Engineer: The site on our target, a HicB-like antitoxin domain, mixes greasy and aromatic side chains with charged ones. How does a binder cover the former without stranding the latter?
The target is: MAKYIYPAVFTPEGNGYFIDFPDFDACYTQGSDIADGITMAEDVLSLMLTHFEDEQREIPAASSIKSLSLTEDAFATYISCDTTVYRRRMNNTAVKKTLTIPSWLNDSAVAAGLNFSQVLQEALRQKLNIL
The starting minibinder, 87 residues long, is: MSEEEREKAAEEIIRLLEESPGDDEEAAEKFEEAMKKFDPKFQSRSSLNYLFSKLRKMARDGKISYKSYLEMMKELYRIYRKLRKKR

Backbone model:
């Protein structure tokens, strides 16, 4: 289980931002605004660190924002990620879950022909804001 | 040259990569072939950003390995850095 925090540099570009992580050789993305950029930065950082973990590569130390040399129009912020959460989100392997629900709800769902697994997955994706 | 034309040129590179993403060696060969055809006149920040986004999606969808994705991103980043130095 690993949680990480690294500085990301946001540089205005066109109508949005170019975003890169100075502690990694090829870890960058883009965002249409700051909020989108933070989301995209978390995603690409998670992808990079998951790869480092899988390859058992040495994880680079995180730089301090104060140590970065930024252009006048750029800013830096810390981006965190959790590779355990990321892996679960990307893992398509099914897991059995034993649940208890009220009998009236169970009977109604069975009568309607609902697929409990499918309904649960749709609800979880909505709750987690996952497409 | 419009941004749409640059994005279309980048999209054709992605199509080449999608044809037979077998193992990492095949993916590397396809990427090298595609990059030789990527005419410098189509190389811009917007076309490279389009490629970055699409390669990330391909890796997420399992169409290319994370290893191949990272090697491709390293090469594209080198091109991106050259564009920044010219400006």

Analyst: Every structure and binding effect here is a computed prediction, with no measurement behind it. Each trial mutates the baseline, the best binder so far. The starting design has no reliable docked position.

Engineer: What affinity change is expected with tyrosine in place of Phe52, phenylalanine in place of Tyr77 and lysine in place of Arg84?

Analyst: None to speak of is predicted. These conservative swaps in helices 3 and 4 leave the docking uncertain.

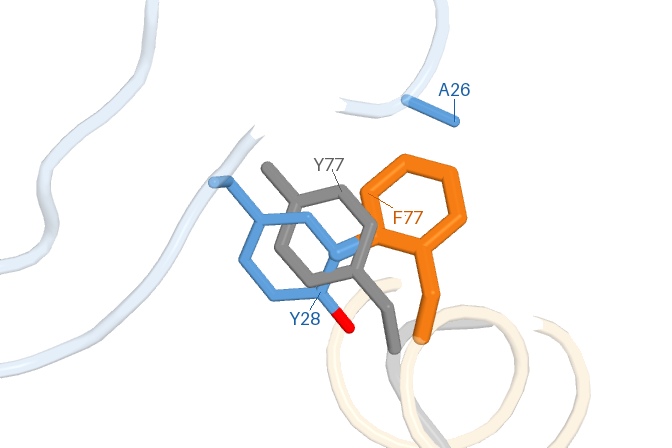
Phenylalanine in place of Tyr77 near target Ala26 and Tyr28, with old side chains gray, new ones orange and target residues blue. Only one of the repeated predictions is pictured each time, with dashes for its possible hydrogen bonds; the description keeps to bonds found in a majority of the models.

Engineer: A colleague thinks isoleucine in place of Arg56, leucine in place of Tyr66 and lysine in place of Tyr77 weaken binding. Is that so?

Analyst: Yes, predicted binding falls. Neither design docks reliably, so contacts cannot say why.

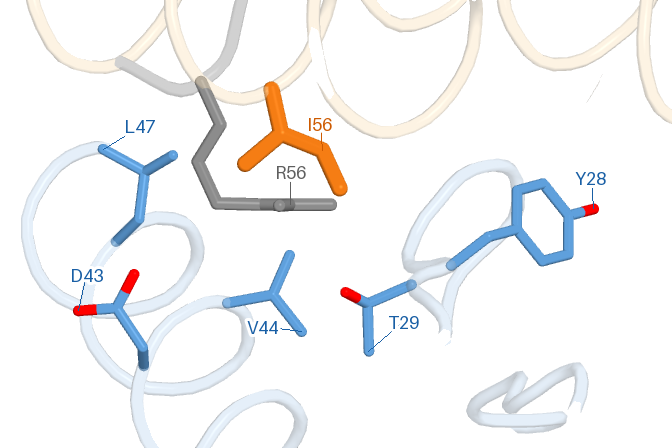
Isoleucine in place of Arg56, with target Thr29, Asp43 and Leu47.

Engineer: True or false: leucine in place of Tyr66, alone, boosts affinity.

Analyst: False; predicted affinity stays level. The leucine, on helix 4, only grazes the target's His51.

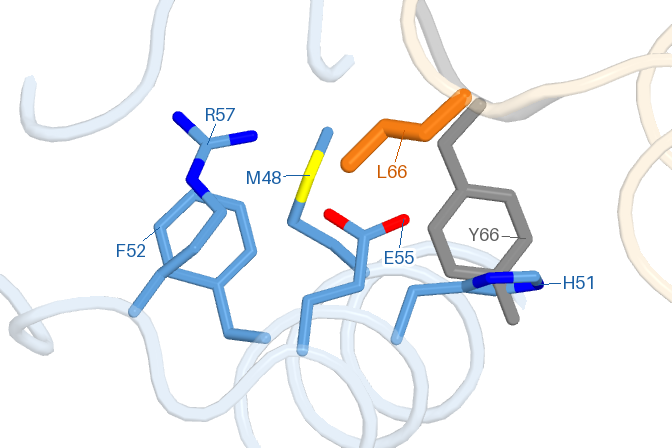
Leucine in place of Tyr66, with target Met48, His51 and Phe52.

Engineer: What is expected from glutamine in place of Asn49, arginine in place of Met73 and glutamate in place of Tyr80?

Analyst: A decrease in predicted affinity. Two uncharged helix 4 residues become charged, but without dependable docking the cause is unclear.

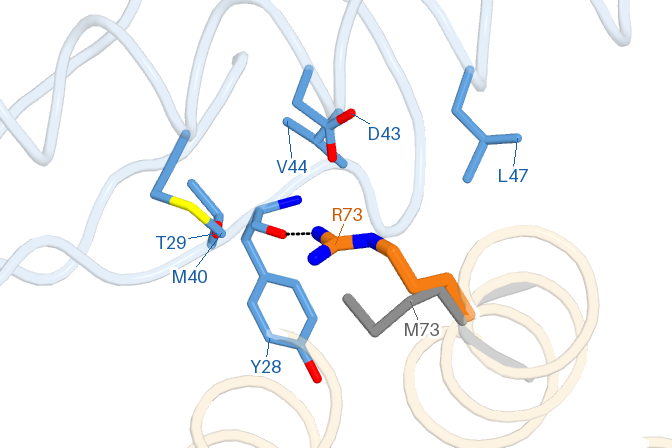
Arginine in place of Met73, with target Tyr28, Met40 and Val44.

Engineer: Do phenylalanine in place of Leu70 and leucine in place of Met73 weaken binding?

Analyst: No, modelled binding is comparable. Phe70 rests against the target's Leu47 and Met48, and Leu73 against its Tyr28, but the starting design remains the baseline.

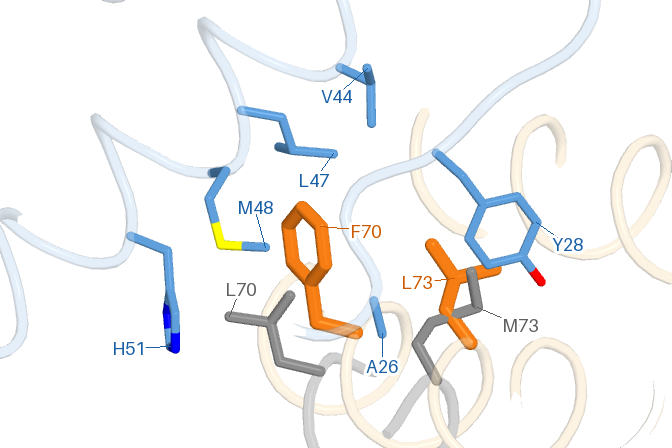
Phenylalanine in place of Leu70 and leucine in place of Met73, with target Tyr28, Leu47 and Met48.

Engineer: True or false: leucine in place of Ala59 and glutamate in place of Leu70 raise affinity.

Analyst: True, predicted affinity rises, and this becomes the baseline. Leu59 on helix 3 lies against the target's His51, while Glu70 forms a salt bridge with its Arg57. Nonpolar contact and charge pairing may together settle the docking, though neither is tested alone.

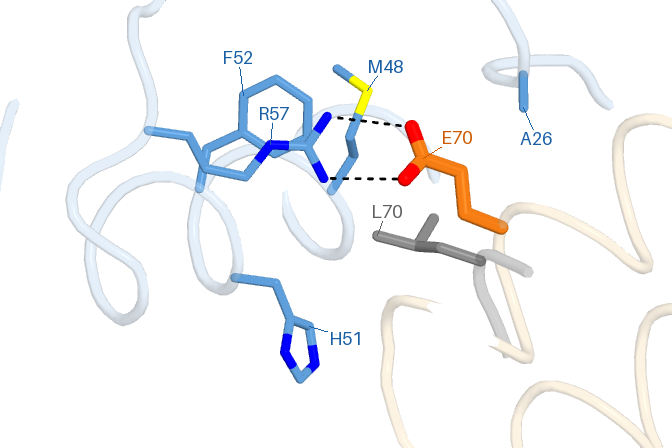
Glutamate in place of Leu70, with target Ala26, His51 and Arg57.

Engineer: What should we expect from lysine in place of Arg45, and glutamine in place of both Arg56 and Leu59?

Analyst: Little predicted change, so the baseline stays. Lys45 meets the target's Glu13. Position 56 gives up target Leu47, which Gln59 takes over as it leaves target His51. The gains and losses may cancel.

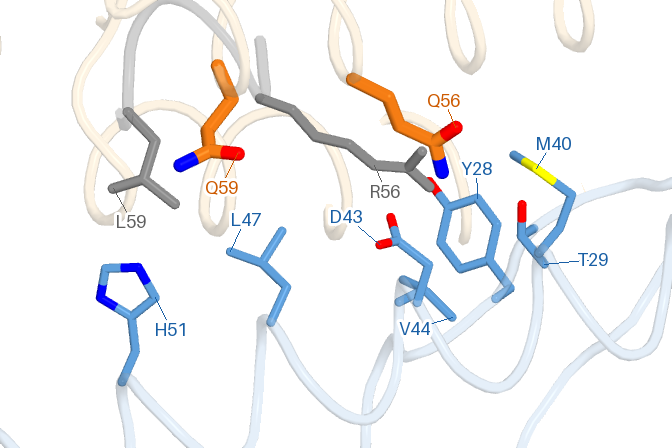
Glutamine in place of Arg56 and Leu59, with target Val44, Leu47 and His51.

Engineer: My colleague expects poorer binding with arginine in place of Tyr77, glutamine in place of Arg84 and valine in place of Arg87. Do you agree?

Analyst: No, computed binding is comparable, and the baseline stands. Arg77 leaves the target's Phe18, keeps its Tyr28 and pairs with its Asp20. Position 84 loses target Thr11, and position 87 its faint touch on target Glu13, possibly offsetting the new salt bridge.

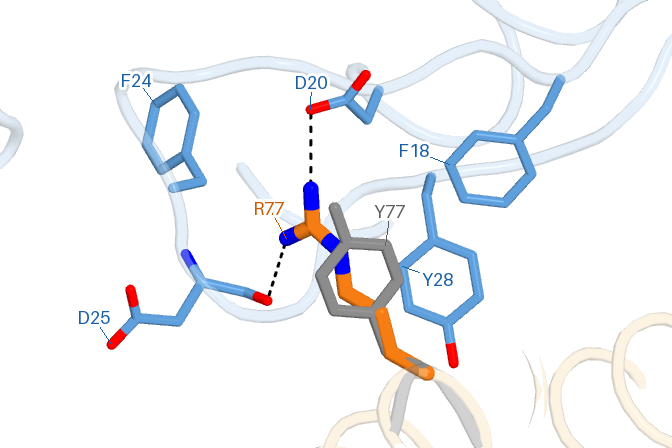
Arginine in place of Tyr77, with target Phe18, Asp20 and Tyr28.

Engineer: True or false: threonine in place of Asn49, glutamine in place of Arg56 and valine in place of Tyr80 improve affinity.

Analyst: False; predicted affinity drops. Thr49 keeps a hydrogen bond to the target's Gln30, and Gln56 trades target Leu47 for bonds to its Thr29 and Asp43. Val80 still reaches target Phe18 but loses the tyrosine's hydrogen bond to target Glu13. Since Gln56 was tolerated earlier, I suspect the valine, without proof.

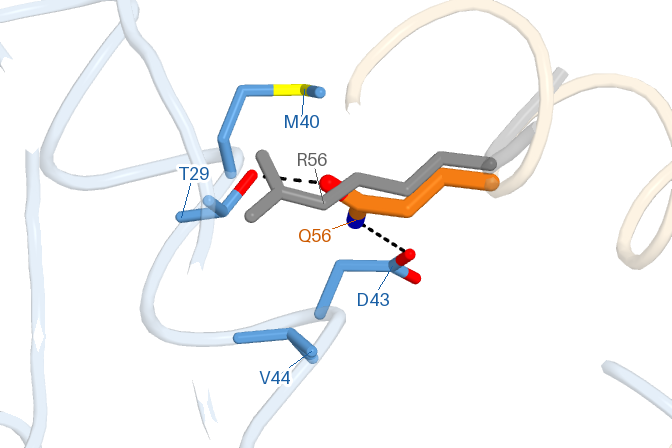
Glutamine in place of Arg56, with target Thr29, Met40 and Asp43.

Engineer: What change is expected with just lysine in place of Tyr77?

Analyst: A predicted increase, giving a new baseline. The tyrosine lay against the target's Phe18 and Tyr28. Lysine keeps Tyr28 and adds a salt bridge to target Asp20, while binder Arg45 pairs with target Glu13. A long chain with a positive tip seems to suit this aromatic and acidic spot. Lysine and arginine brought no gain here before, but they came with other mutations, and the lysine in a binder that docked unreliably.

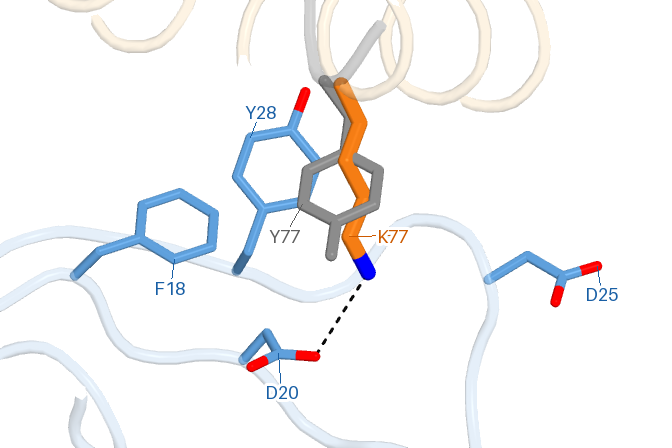
Lysine in place of Tyr77, with target Phe18, Asp20 and Tyr28.

Engineer: Is binding poorer with histidine in place of Phe52, lysine in place of Arg60 and leucine in place of Tyr66?

Analyst: No, it is predicted to be stronger, and all three carry forward. His52 keeps the contact with the target's Tyr28 and adds a hydrogen bond to its backbone. Lys60 preserves the salt bridge to target Asp43. Leu66 stays on target His51 and Phe52, exchanging Met48 for Glu55 and Arg57. That leucine was neutral in the starting design, so any benefit probably depends on context.

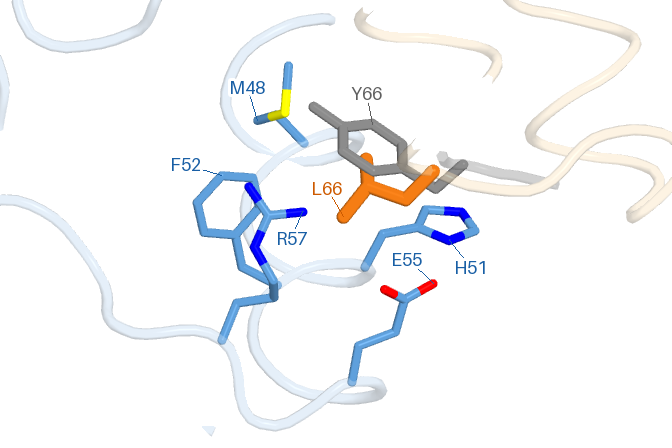
Leucine in place of Tyr66, with target His51, Phe52, Glu55 and Arg57.

Engineer: True or false: threonine in place of Gln43 and glutamate in place of Lys67 boost affinity.

Analyst: False; computed affinity goes down. Neither position holds onto the target, before or after. The effect looks indirect, as binder His52 loses its bond to the backbone of target Tyr28.

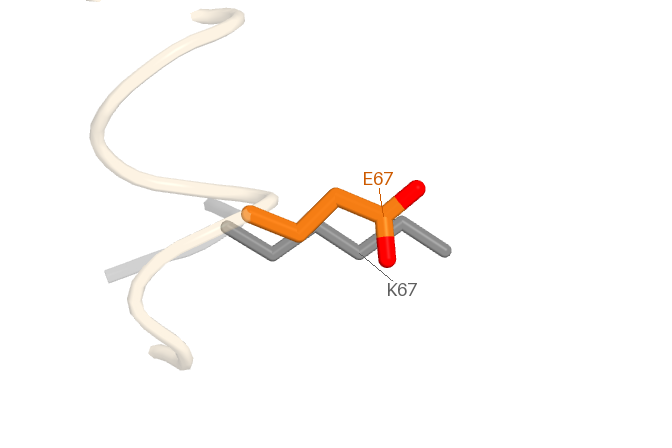
Glutamate in place of Lys67, with no target residue near enough to draw.

Engineer: What is expected from leucine in place of Asn49, and glutamate in place of both Lys57 and Lys67?

Analyst: A large predicted decrease, which contacts explain poorly. Leu49 sits on the target's Gln30 as asparagine did, Glu57 makes no lasting contact, and Glu67 only brushes target Arg57. Reversing these charges may disfavor approach to an acidic target.

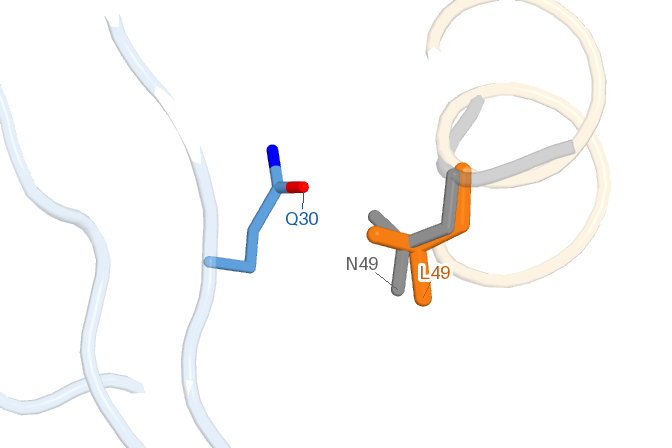
Leucine in place of Asn49, with target Gln30.

Engineer: My colleague thinks glutamine in place of Glu70, lysine in place of Leu76 and aspartate in place of Arg87 bind more poorly. Your view?

Analyst: The predictions agree, by a wide margin. Gln70 reduces the salt bridge with the target's Arg57 to a hydrogen bond. Lys76 bonds to target Tyr28, while Asp87 loses a faint contact with target Asp73. The lost charge pair and an acid near an acidic patch are both plausible causes.

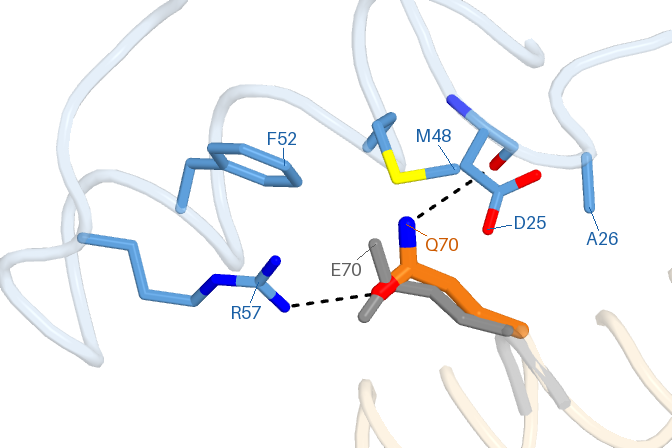
Glutamine in place of Glu70, with target Asp25, Met48 and Arg57.

Engineer: True or false: arginine in place of Gly22, leucine in place of Asn49 and alanine in place of Met73 raise affinity.

Analyst: True in the predictions, and the baseline takes all three. Leu49 now covers the target's Phe18 as well as its Gln30, which points to the glutamates as the earlier trouble. Ala73 retains methionine's contacts with target Tyr28, and its small size may let the helix settle closer, since binder Tyr69 gains a bond to the backbone of target Ala26. Arg22, in a loop, makes no lasting contact, and His52's bond to the target backbone disappears.

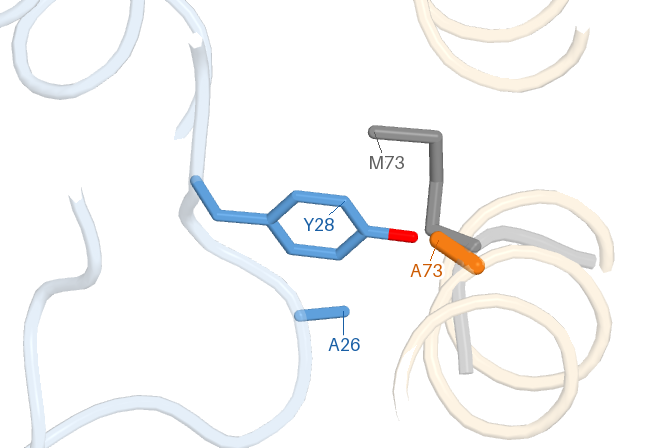
Alanine in place of Met73, with target Ala26 and Tyr28.

Engineer: What change is expected with lysine in place of Arg56, arginine in place of Tyr69 and alanine in place of Arg84?

Analyst: A steep predicted fall, and the binder shifts. Lys56 trades a hydrogen bond to the target's Thr29 for a salt bridge to its Asp43, which binder Lys60 loses. Arg69 merely skims target Ala26 and Met48, where tyrosine nestled. Ala84 forfeits salt bridges to target Glu13 and Asp73. Several anchors go together, so blame cannot be divided.

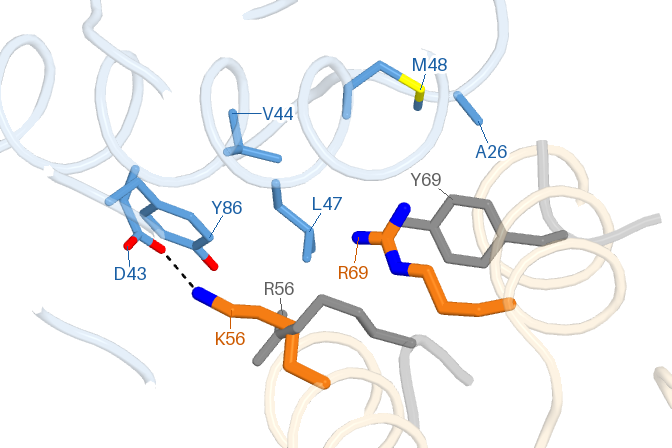
Lysine in place of Arg56 and arginine in place of Tyr69, with target Ala26, Asp43 and Met48.

Engineer: Do leucine in place of Ala28, and isoleucine in place of both Lys30 and Arg45, weaken binding?

Analyst: No, modelled binding strengthens, and this is the new baseline. Positions 28 and 30, on helix 2, stay clear of the target. Ile45 still touches the target's Glu13 but cannot pair with its charge, and binder Arg87 takes up that role. This exchange does not clearly explain the gain.

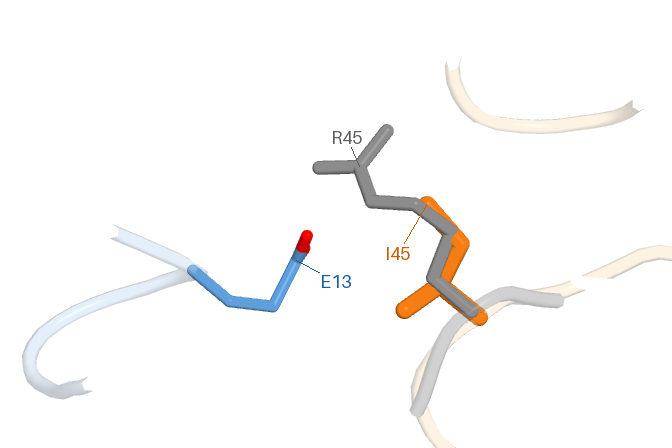
Isoleucine in place of Arg45, with target Glu13.

Engineer: True or false: valine in place of Leu49, arginine in place of Leu66 and phenylalanine in place of Tyr80 boost affinity.

Analyst: False; predicted affinity falls sharply, and reliable docking is lost. Valine shortens the side chain that reached the target's Phe18, arginine puts charge where leucine met its Met48 and Phe52, and phenylalanine lacks the hydroxyl that bonded to its Glu13. Any of these could contribute.

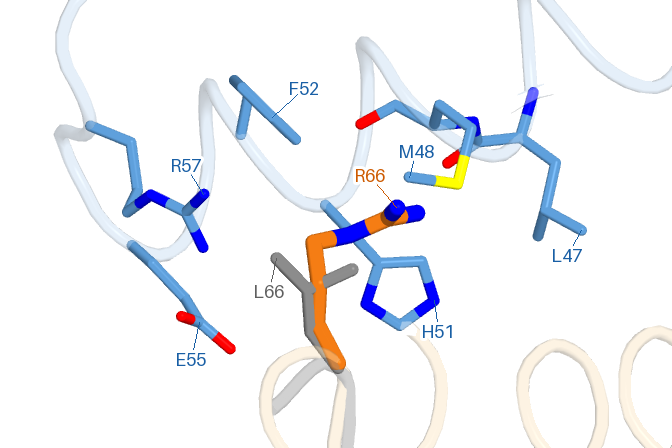
Arginine in place of Leu66, with target Met48, His51, Phe52 and Arg57.

Engineer: Which design is best overall?

Analyst: The baseline that gained Leu28, Ile30 and Ile45. It is predicted to bind far better than the start, with a confidently modelled interface.
Its sequence is: MSEEEREKAAEEIIRLLEESPRDDEEALEIFEEAMKKFDPKFQSISSLLYLHSKLRKMLKDGKISLKSYEEMAKELKRIYRKLRKKR

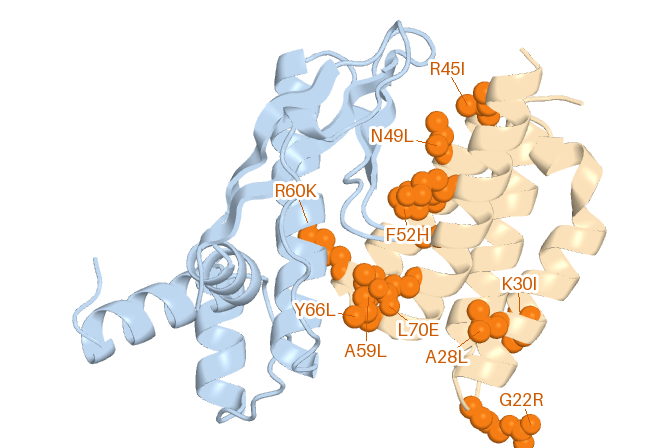
The final complex, with the target pale blue, the binder pale orange and side chains that differ from the start as orange spheres.

Engineer: What does this target want from a binder?

Analyst: The predictions favor helices 3 and 4 presenting nonpolar surface bordered by matched charges. Binder Leu59, Leu66 and Tyr69 cover the target's helical patch of Leu47, Met48, His51 and Phe52, with binder Arg56 lying along Val44 and Leu47. Binder Leu49 and Tyr80 cover target Phe18, while His52 and the small Ala73 meet target Tyr28.

For charge, they favor an acid at binder position 70 facing target Arg57, and bases facing the target's acids: Lys60 for Asp43, Lys77 and Arg81 for Asp20, and Arg84 and Arg87 for Glu13. Lys77 has the cleanest support, having improved predicted binding alone.

They disfavor glutamate at binder position 67, arginine at 66 or 69, neutralizing Glu70, and replacing Tyr80, whose hydroxyl bonds to target Glu13. Those warnings all come from combined mutations, so each remains an inference.